# Side-chain edits in a minibinder against acylphosphatase

The starting design is an 86-residue minibinder that sets three β-strands and a loop against a bacterial acylphosphatase. None of the binders described here has been made or assayed, and their structures and binding effects are all predictions.

Target sequence: MVKKRMKIRIYGRVQGVSYRFEARTMARYLGVKGLVKNMADGSVYAEAEAGEKALGGFVSWCRKGPDFARVERVETEEMPVQGDDVFDIKL

Starting binder: MLKEVILPVKVNGKKYTLAVLMMKEGESYAIGMDYPENVPDLEEELEKILKELEEVQEESEKLGGDKEAVLKLYDDFVEKFKKIIQ

This is the structural model for those sequences.
């Protein structure tokens, strides 16, 4: 299985709406590894590492977000695979 | 996610949303809070609530897999939060 890693930046009303917690739940369900954190500018930043299908599902979820989120823009960029074993919320 | 409430809070005329959640983590339960980070006015306003959250999280750890007890702890914390922020 060929793995890819993406860095993802999510803009909108995305902090204080459980985005990071639901992202972790979705990542664990899909088998996606990486991290998610809140950024000082009000955006959410994530890195996701998985096979193509799981990664696509995760990015698709990121565009929707939790019910109370209002996702306005999602930026993605491929980055080198890092070999993470878990998906965690970072500070 | 077992339980979630979204609470509005107003600080110095500006509105924010905060989430208080209860989650299953393995065989135990955890209580958490999501709020906008690096907003000093908000963090100052939430100082008492965040201190209370630390105590709630410690007690939740002691309760382990007792879902009903953690749920009561969650409900009590949310009510206290609402009284503090109006």
């Amino acid at each position: 299985m060929v793995k890819k890693r993406m860095k993802i930046r999510i803009y909108g009303r995305v902090q204080g709406v459980s985005y990071r917690f639901e992202a972790r739940t979705m990542a664990r369900y899909l088998g996606v590894k990486g991290l998610v954190k809140n950024m000082a500018d009000g955006s959410v930043y994530a890195e996701a590492e998985a096979g193509e299908k799981a990664l696509g599902g995760f990015v698709s979820w990121c565009r929707k977000g939790p019910d109370f989120a209002r996702v306005e823009r999602v930026e993605t960029e491929e980055m080198p695979v890092q070999g993470d074993d878990v998906f965690d919320i970072k500070l | 996610m077992l339980k979630e409430v979204i609470l509005p809070v107003k600080v110095n005329g500006k509105k924010y949303t905060l989430a208080v959640l209860m989650m299953k983590e393995g065989e135990s339960y955890a209580i958490g809070m999501d709020y906008p980070e690096n907003v000093p006015d908000l963090e100052e306003e939430l100082e008492k609530i965040l201190k209370e959250l630390e105590e709630v999280q410690e007690e939740s750890e002691k309760l382990g897999g007792d879902k009903e007890a953690v749920l009561k702890l969650y409900d009590d914390f949310v009510e206290k939060f609402k009284k503090i922020i109006q």

The site centers on the target's V14–S18 loop and the helix that follows it. Binder D34 hydrogen-bonds to the backbone of that loop and forms a salt bridge with target R20. On the binder's second strand, A19 lies against the loop, while L21 and M23 cover target F21. Binder residues Y35 to N38 form a loop that reaches target Q15, N38 and A40.

Each design is made from the best one so far, called the reference, and compared with it. The starting design is the first reference.

## A19→N

Binder A19, which shares a backbone hydrogen bond with target G16 and rests against V17 and S18, becomes asparagine. Predicted affinity is far lower, and the edit is dropped. The variant has no reliable bound arrangement. A methyl group probably fits this close approach of the two backbones, whereas an amide needs more room and hydrogen-bonding partners of its own.

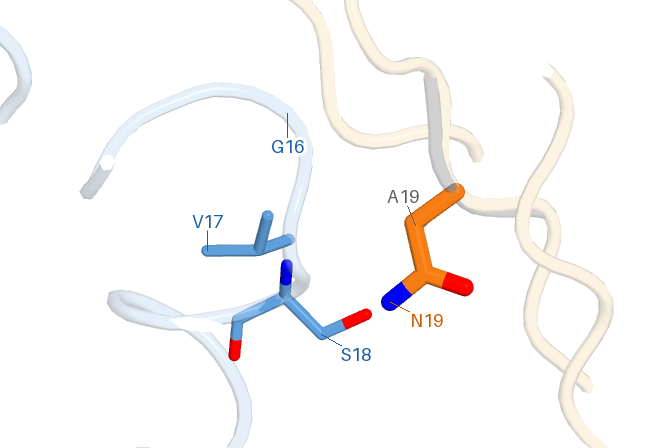
A19→N overlaid on the reference pose near target G16, V17 and S18, with the old side chain gray, the new one orange and target residues blue. In every panel, a dashed line is a polar contact in that particular model; the text follows the consensus of the predictions, so the two can differ.

## E4→L/A19→S/E37→K

Three binder positions change together. E4 hydrogen-bonds to target S18 and lies near E22, A19 sits on the target loop, and E37 contacts target Q15 and N38 while pairing with R20. The design scores far below the reference and cannot be placed with confidence. Lysine would face a like charge in R20, and serine would add polarity to a snug contact, but the effects cannot be separated.

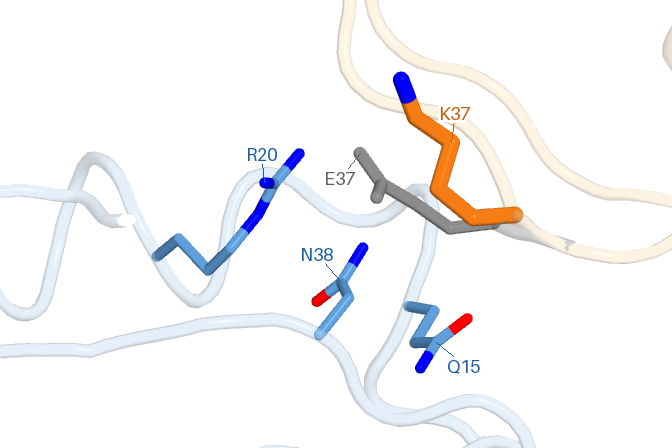
E37→K overlaid on the reference pose, with target Q15, R20 and N38.

## P36→K

Lysine replaces P36, a binder loop residue that leans on target Q15. The edit is computed to be strongly unfavorable, leaving no dependable model of the complex. Proline restricts the backbone and may hold its neighbors in position for their hydrogen bonds, which a flexible lysine would do less well.

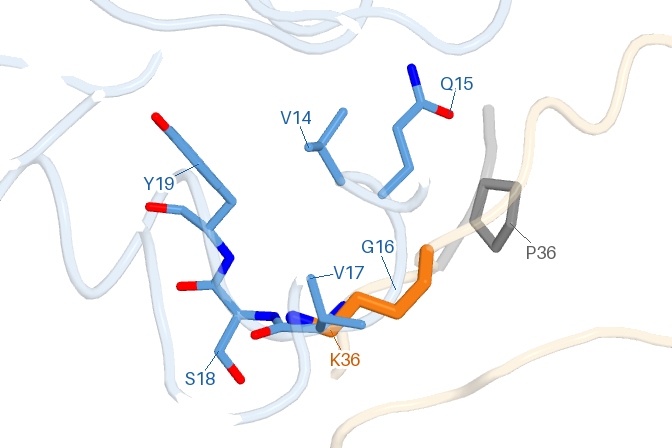
P36→K overlaid on the reference pose, beside target V14 through Y19.

## L18→K

Binder L18, on the second strand, only grazes target G16 and is changed to lysine. This is predicted to be highly damaging, and the binding mode becomes uncertain. So slight a contact hardly explains the loss. The leucine may instead support the binder's own packing next to A19.

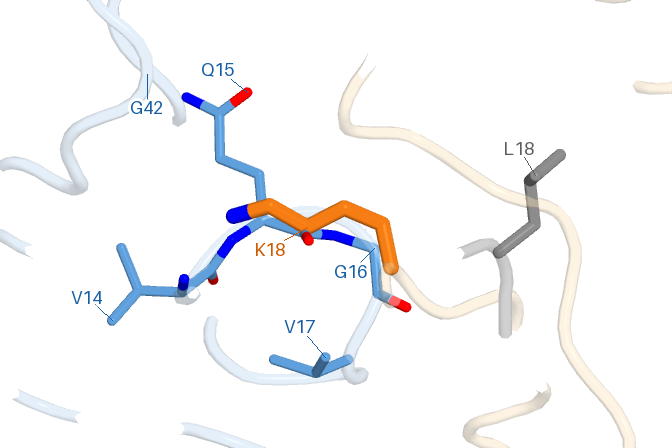
L18→K overlaid on the reference pose, near target V14 through V17 and G42.

## A19→R

Arginine takes the place of binder A19, against target G16, V17 and S18. The variant falls far below the reference in predicted affinity, with no well-defined pose. As with asparagine, the likely difficulty is fitting a larger, polar side chain where the strand meets the target loop.

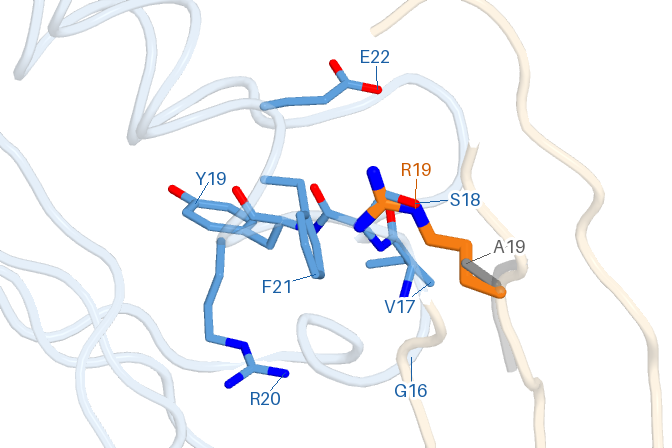
A19→R overlaid on the reference pose, with target G16 through E22.

## D34→S

Binder D34 accepts hydrogen bonds from the backbone of target G16, V17 and S18, pairs with R20 and touches F21. Its replacement by serine is predicted to be severely deleterious, and no new contacts can be trusted. Backbone NH groups gathered beside an arginine make a natural site for an anion, which a short, neutral hydroxyl probably cannot satisfy.

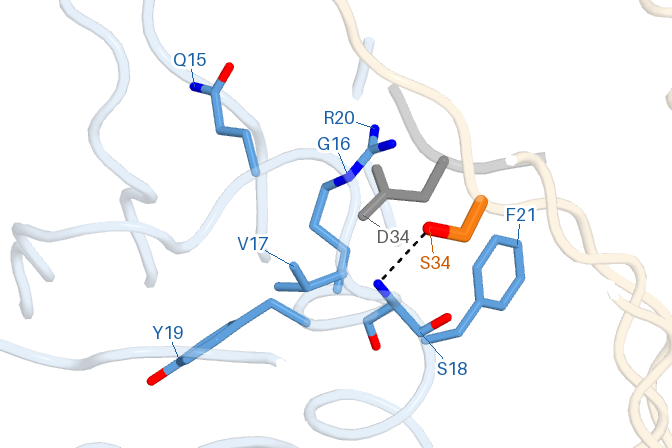
D34→S, shown with target Q15 through F21.

## L21→R

Binder L21, which nestles against target S18 and F21, becomes arginine. Predicted affinity is much lower, and the binder's placement is unresolved. Leucine offers the aromatic ring a compact nonpolar surface, while arginine would presumably bring a charge into a space partly shielded from water.

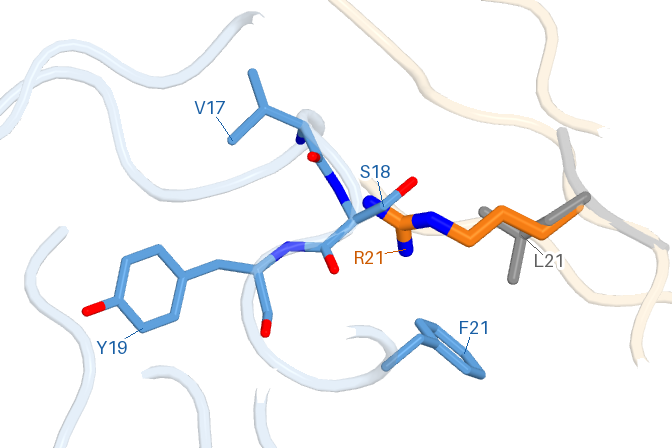
L21→R overlaid on the reference pose, with target V17, S18, Y19 and F21.

## D34→G

Glycine removes the binder side chain that engages target R20 and the G16–S18 backbone. The design scores far below the reference, again without a credible complex. The shared result with serine suggests that the carboxylate itself is what matters.

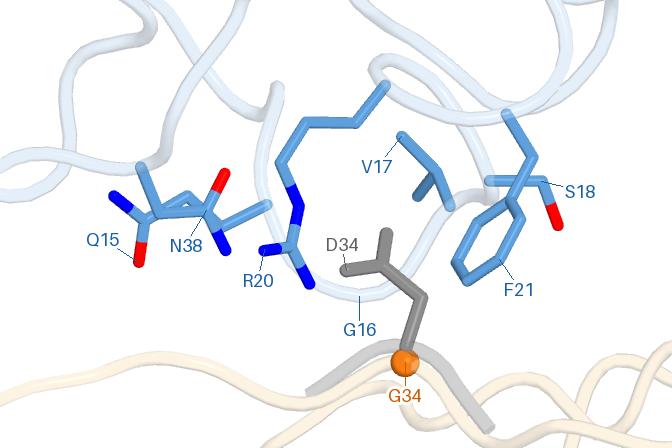
D34→G overlaid on the reference pose, with target Q15 through S18, R20, F21 and N38.

## K10→E/A30→E/E37→Y

Binder K10 and A30 have no lasting contact with the target. Binder E37 pairs with target R20, touches target N38 and hydrogen-bonds to Q15 through its own backbone. Together the three edits are computed to be favorable, and this design becomes the reference.

Y37 keeps the backbone bond, gives up the salt bridge and spreads across target N38, M39 and A40. Binder E30 pairs with target R24, and binder E25 gains a salt bridge to R28, while E10 makes no steady contact. Broader packing and better charge matching along the target helix are both plausible causes, but no single edit can be credited.

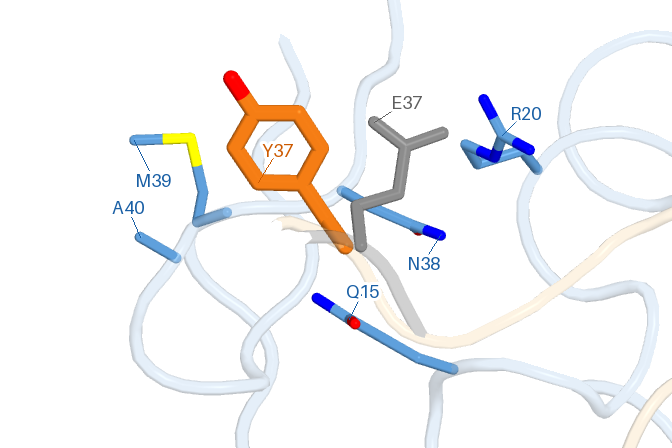
E37→Y, shown with target Q15, R20, N38, M39 and A40.

## L21→Y/P36→Y/Y37→G

In the new reference, binder L21 meets target S18 and F21, P36 brushes Q15 and G16, and Y37 covers target N38 through A40. Changing all three is predicted to be very damaging, and no convincing pose emerges. Tyrosine may crowd F21, and the binder loop loses both its stiff proline and its aromatic side chain at position 37. Any of these could contribute.

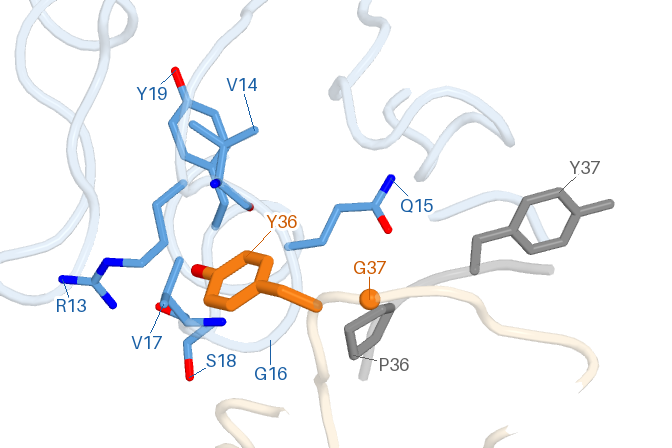
P36→Y and Y37→G overlaid on the reference pose, with target R13 through Y19.

## Y35→Q

Glutamine replaces binder Y35, whose backbone hydrogen-bonds to target N38. Predicted affinity is lower, so tyrosine stays. The backbone bond survives and binder I6 gains contact with target V17, but D34 loses a hydrogen bond to target N38, and the binder's own N38 leaves target A40. The ring may therefore help shape the loop for its neighbors.

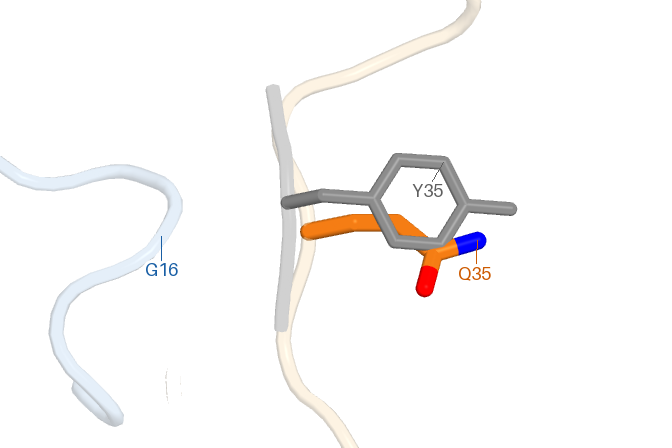
Y35→Q, shown with target G16.

## E4→K

Binder E4, which hydrogen-bonds to target S18 and sits close to the like charge of E22, becomes lysine. The edit is predicted to be beneficial and is carried forward. K4 forms a salt bridge with E22, and binder I6 settles against target V17. Turning repulsion into attraction apparently outweighs the loss of the S18 bond and of a salt bridge between binder E25 and target R24.

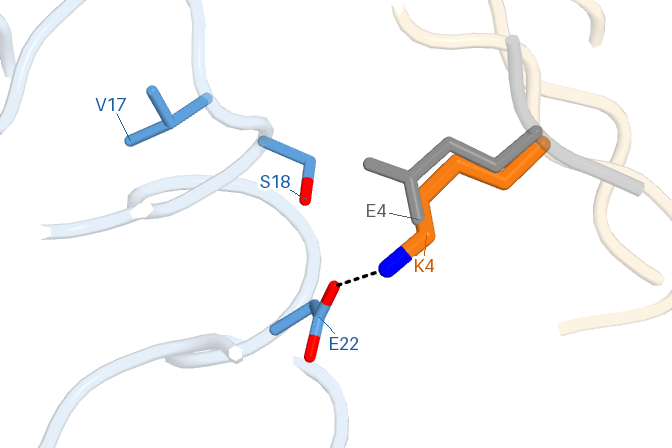
E4→K, shown with target V17, S18 and E22.

## F81→V

Valine replaces F81, which lies in the binder's second helix without any persistent target contact. The design scores above the reference and succeeds it. V81 does not engage the target either, so the contacts do not explain the gain. An effect on the binder's internal packing is possible.

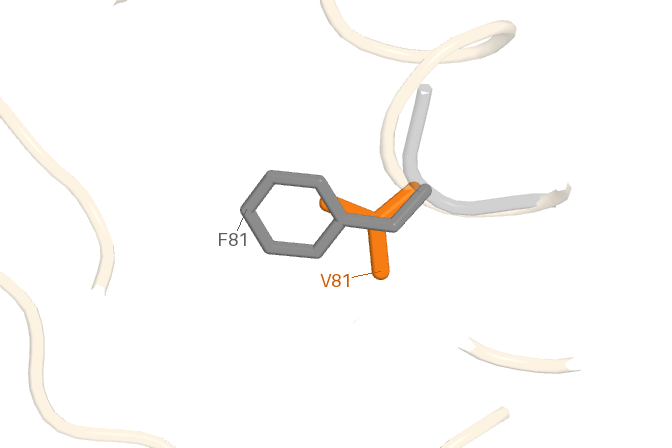
F81→V, with no target residue near enough to be drawn.

## L21→M/Y35→T/Y37→G

These edits alter binder L21, on target S18 and F21, together with Y35, bonded to target N38, and Y37, lying over target N38 through A40. The combination is computed to be strongly unfavorable and is set aside.

M21 touches the same partners as leucine, and T35 and G37 keep their backbone hydrogen bonds. The visible loss is the packing of the Y37 ring, a likely contributor, although replacing Y35 with glutamine alone also carries a cost and the methionine's effect is not isolated.

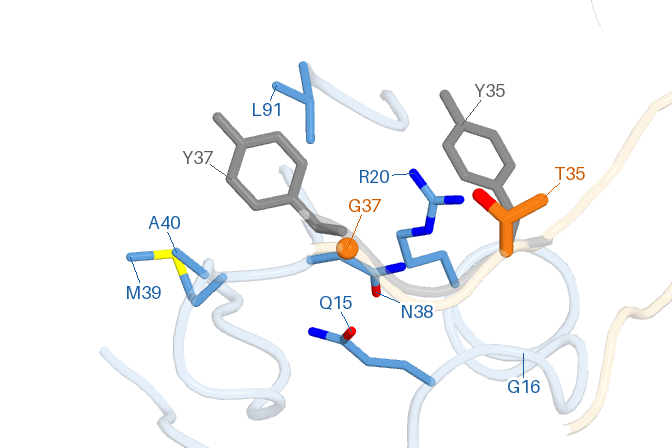
Y35→T and Y37→G, shown with target Q15, G16, R20, N38, M39, A40 and L91.

## M33→F

Binder M33, on the third strand, makes only glancing contact with target R20 and F21. Phenylalanine here is predicted to be neutral, and the reference is unchanged. The ring stays just as peripheral, which may be why the exchange matters little. Binder D34 loses a bond to the backbone of target Y19, and Y37 loses contact with A40, without evident net cost.

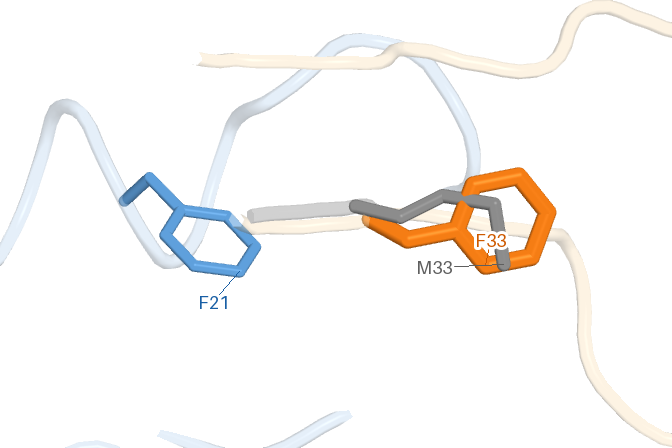
M33→F, shown with target F21.

## M33→R

The same binder methionine, at the fringe of target R20 and F21, becomes arginine. Predicted affinity is far lower, even though the backbone of R33 hydrogen-bonds to R20. Since phenylalanine is tolerated, charge is a likelier cause than bulk. Arginine may disturb nonpolar packing in the binder or be repelled by the target's arginines.

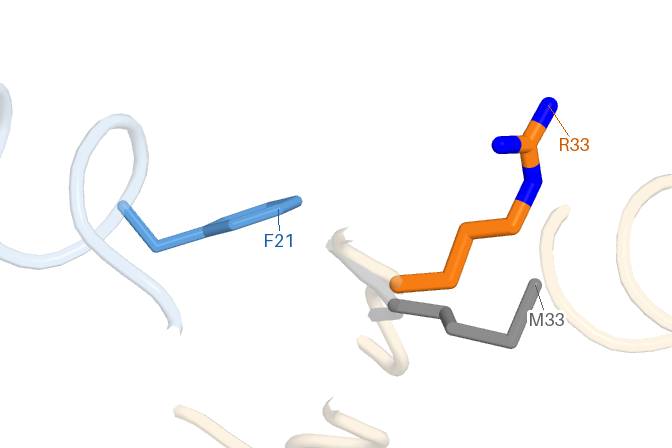
M33→R, shown with target F21.

## The final design

The best design overall is E4→K/K10→E/A30→E/E37→Y/F81→V. It scores far above the start, and its interface is predicted with confidence.

Final binder: MLKKVILPVEVNGKKYTLAVLMMKEGESYEIGMDYPYNVPDLEEELEKILKELEEVQEESEKLGGDKEAVLKLYDDFVEKVKKIIQ

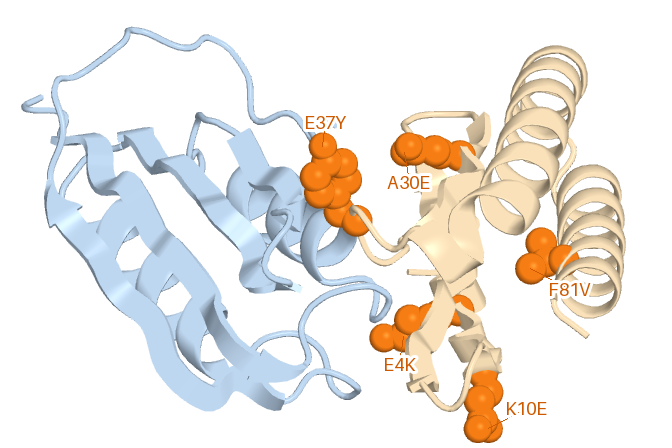
The final complex, with the target pale blue, the binder pale orange and side chains that differ from the start as orange spheres.

## What this target wants from a binder

The predictions favor an aspartate at binder position 34, where it meets the backbone of target G16 through Y19 and pairs with R20. Beside this anchor they favor a small alanine at 19, against the target loop, and a nonpolar leucine at 21, on target F21. Binder I6 and M23 extend the nonpolar surface, though neither is varied.

In the binder loop, the preferred residues are tyrosine at 35, proline at 36 and tyrosine at 37, the last covering target N38 through A40. Around the rim, the better designs match charges, with lysine at 4 facing target E22 and glutamates at 30 and 25 facing R24 and R28. Support for positions 30 and 37 comes only from combined edits, and the preference for valine at 81 has no explanation at the interface.

The predictions argue against removing the anchoring carboxylate, placing a larger polar side chain at 19, or putting lysine at 18 or 36 and arginine at 21 or 33. Added positive charge is favored where an acidic target residue can pair with it.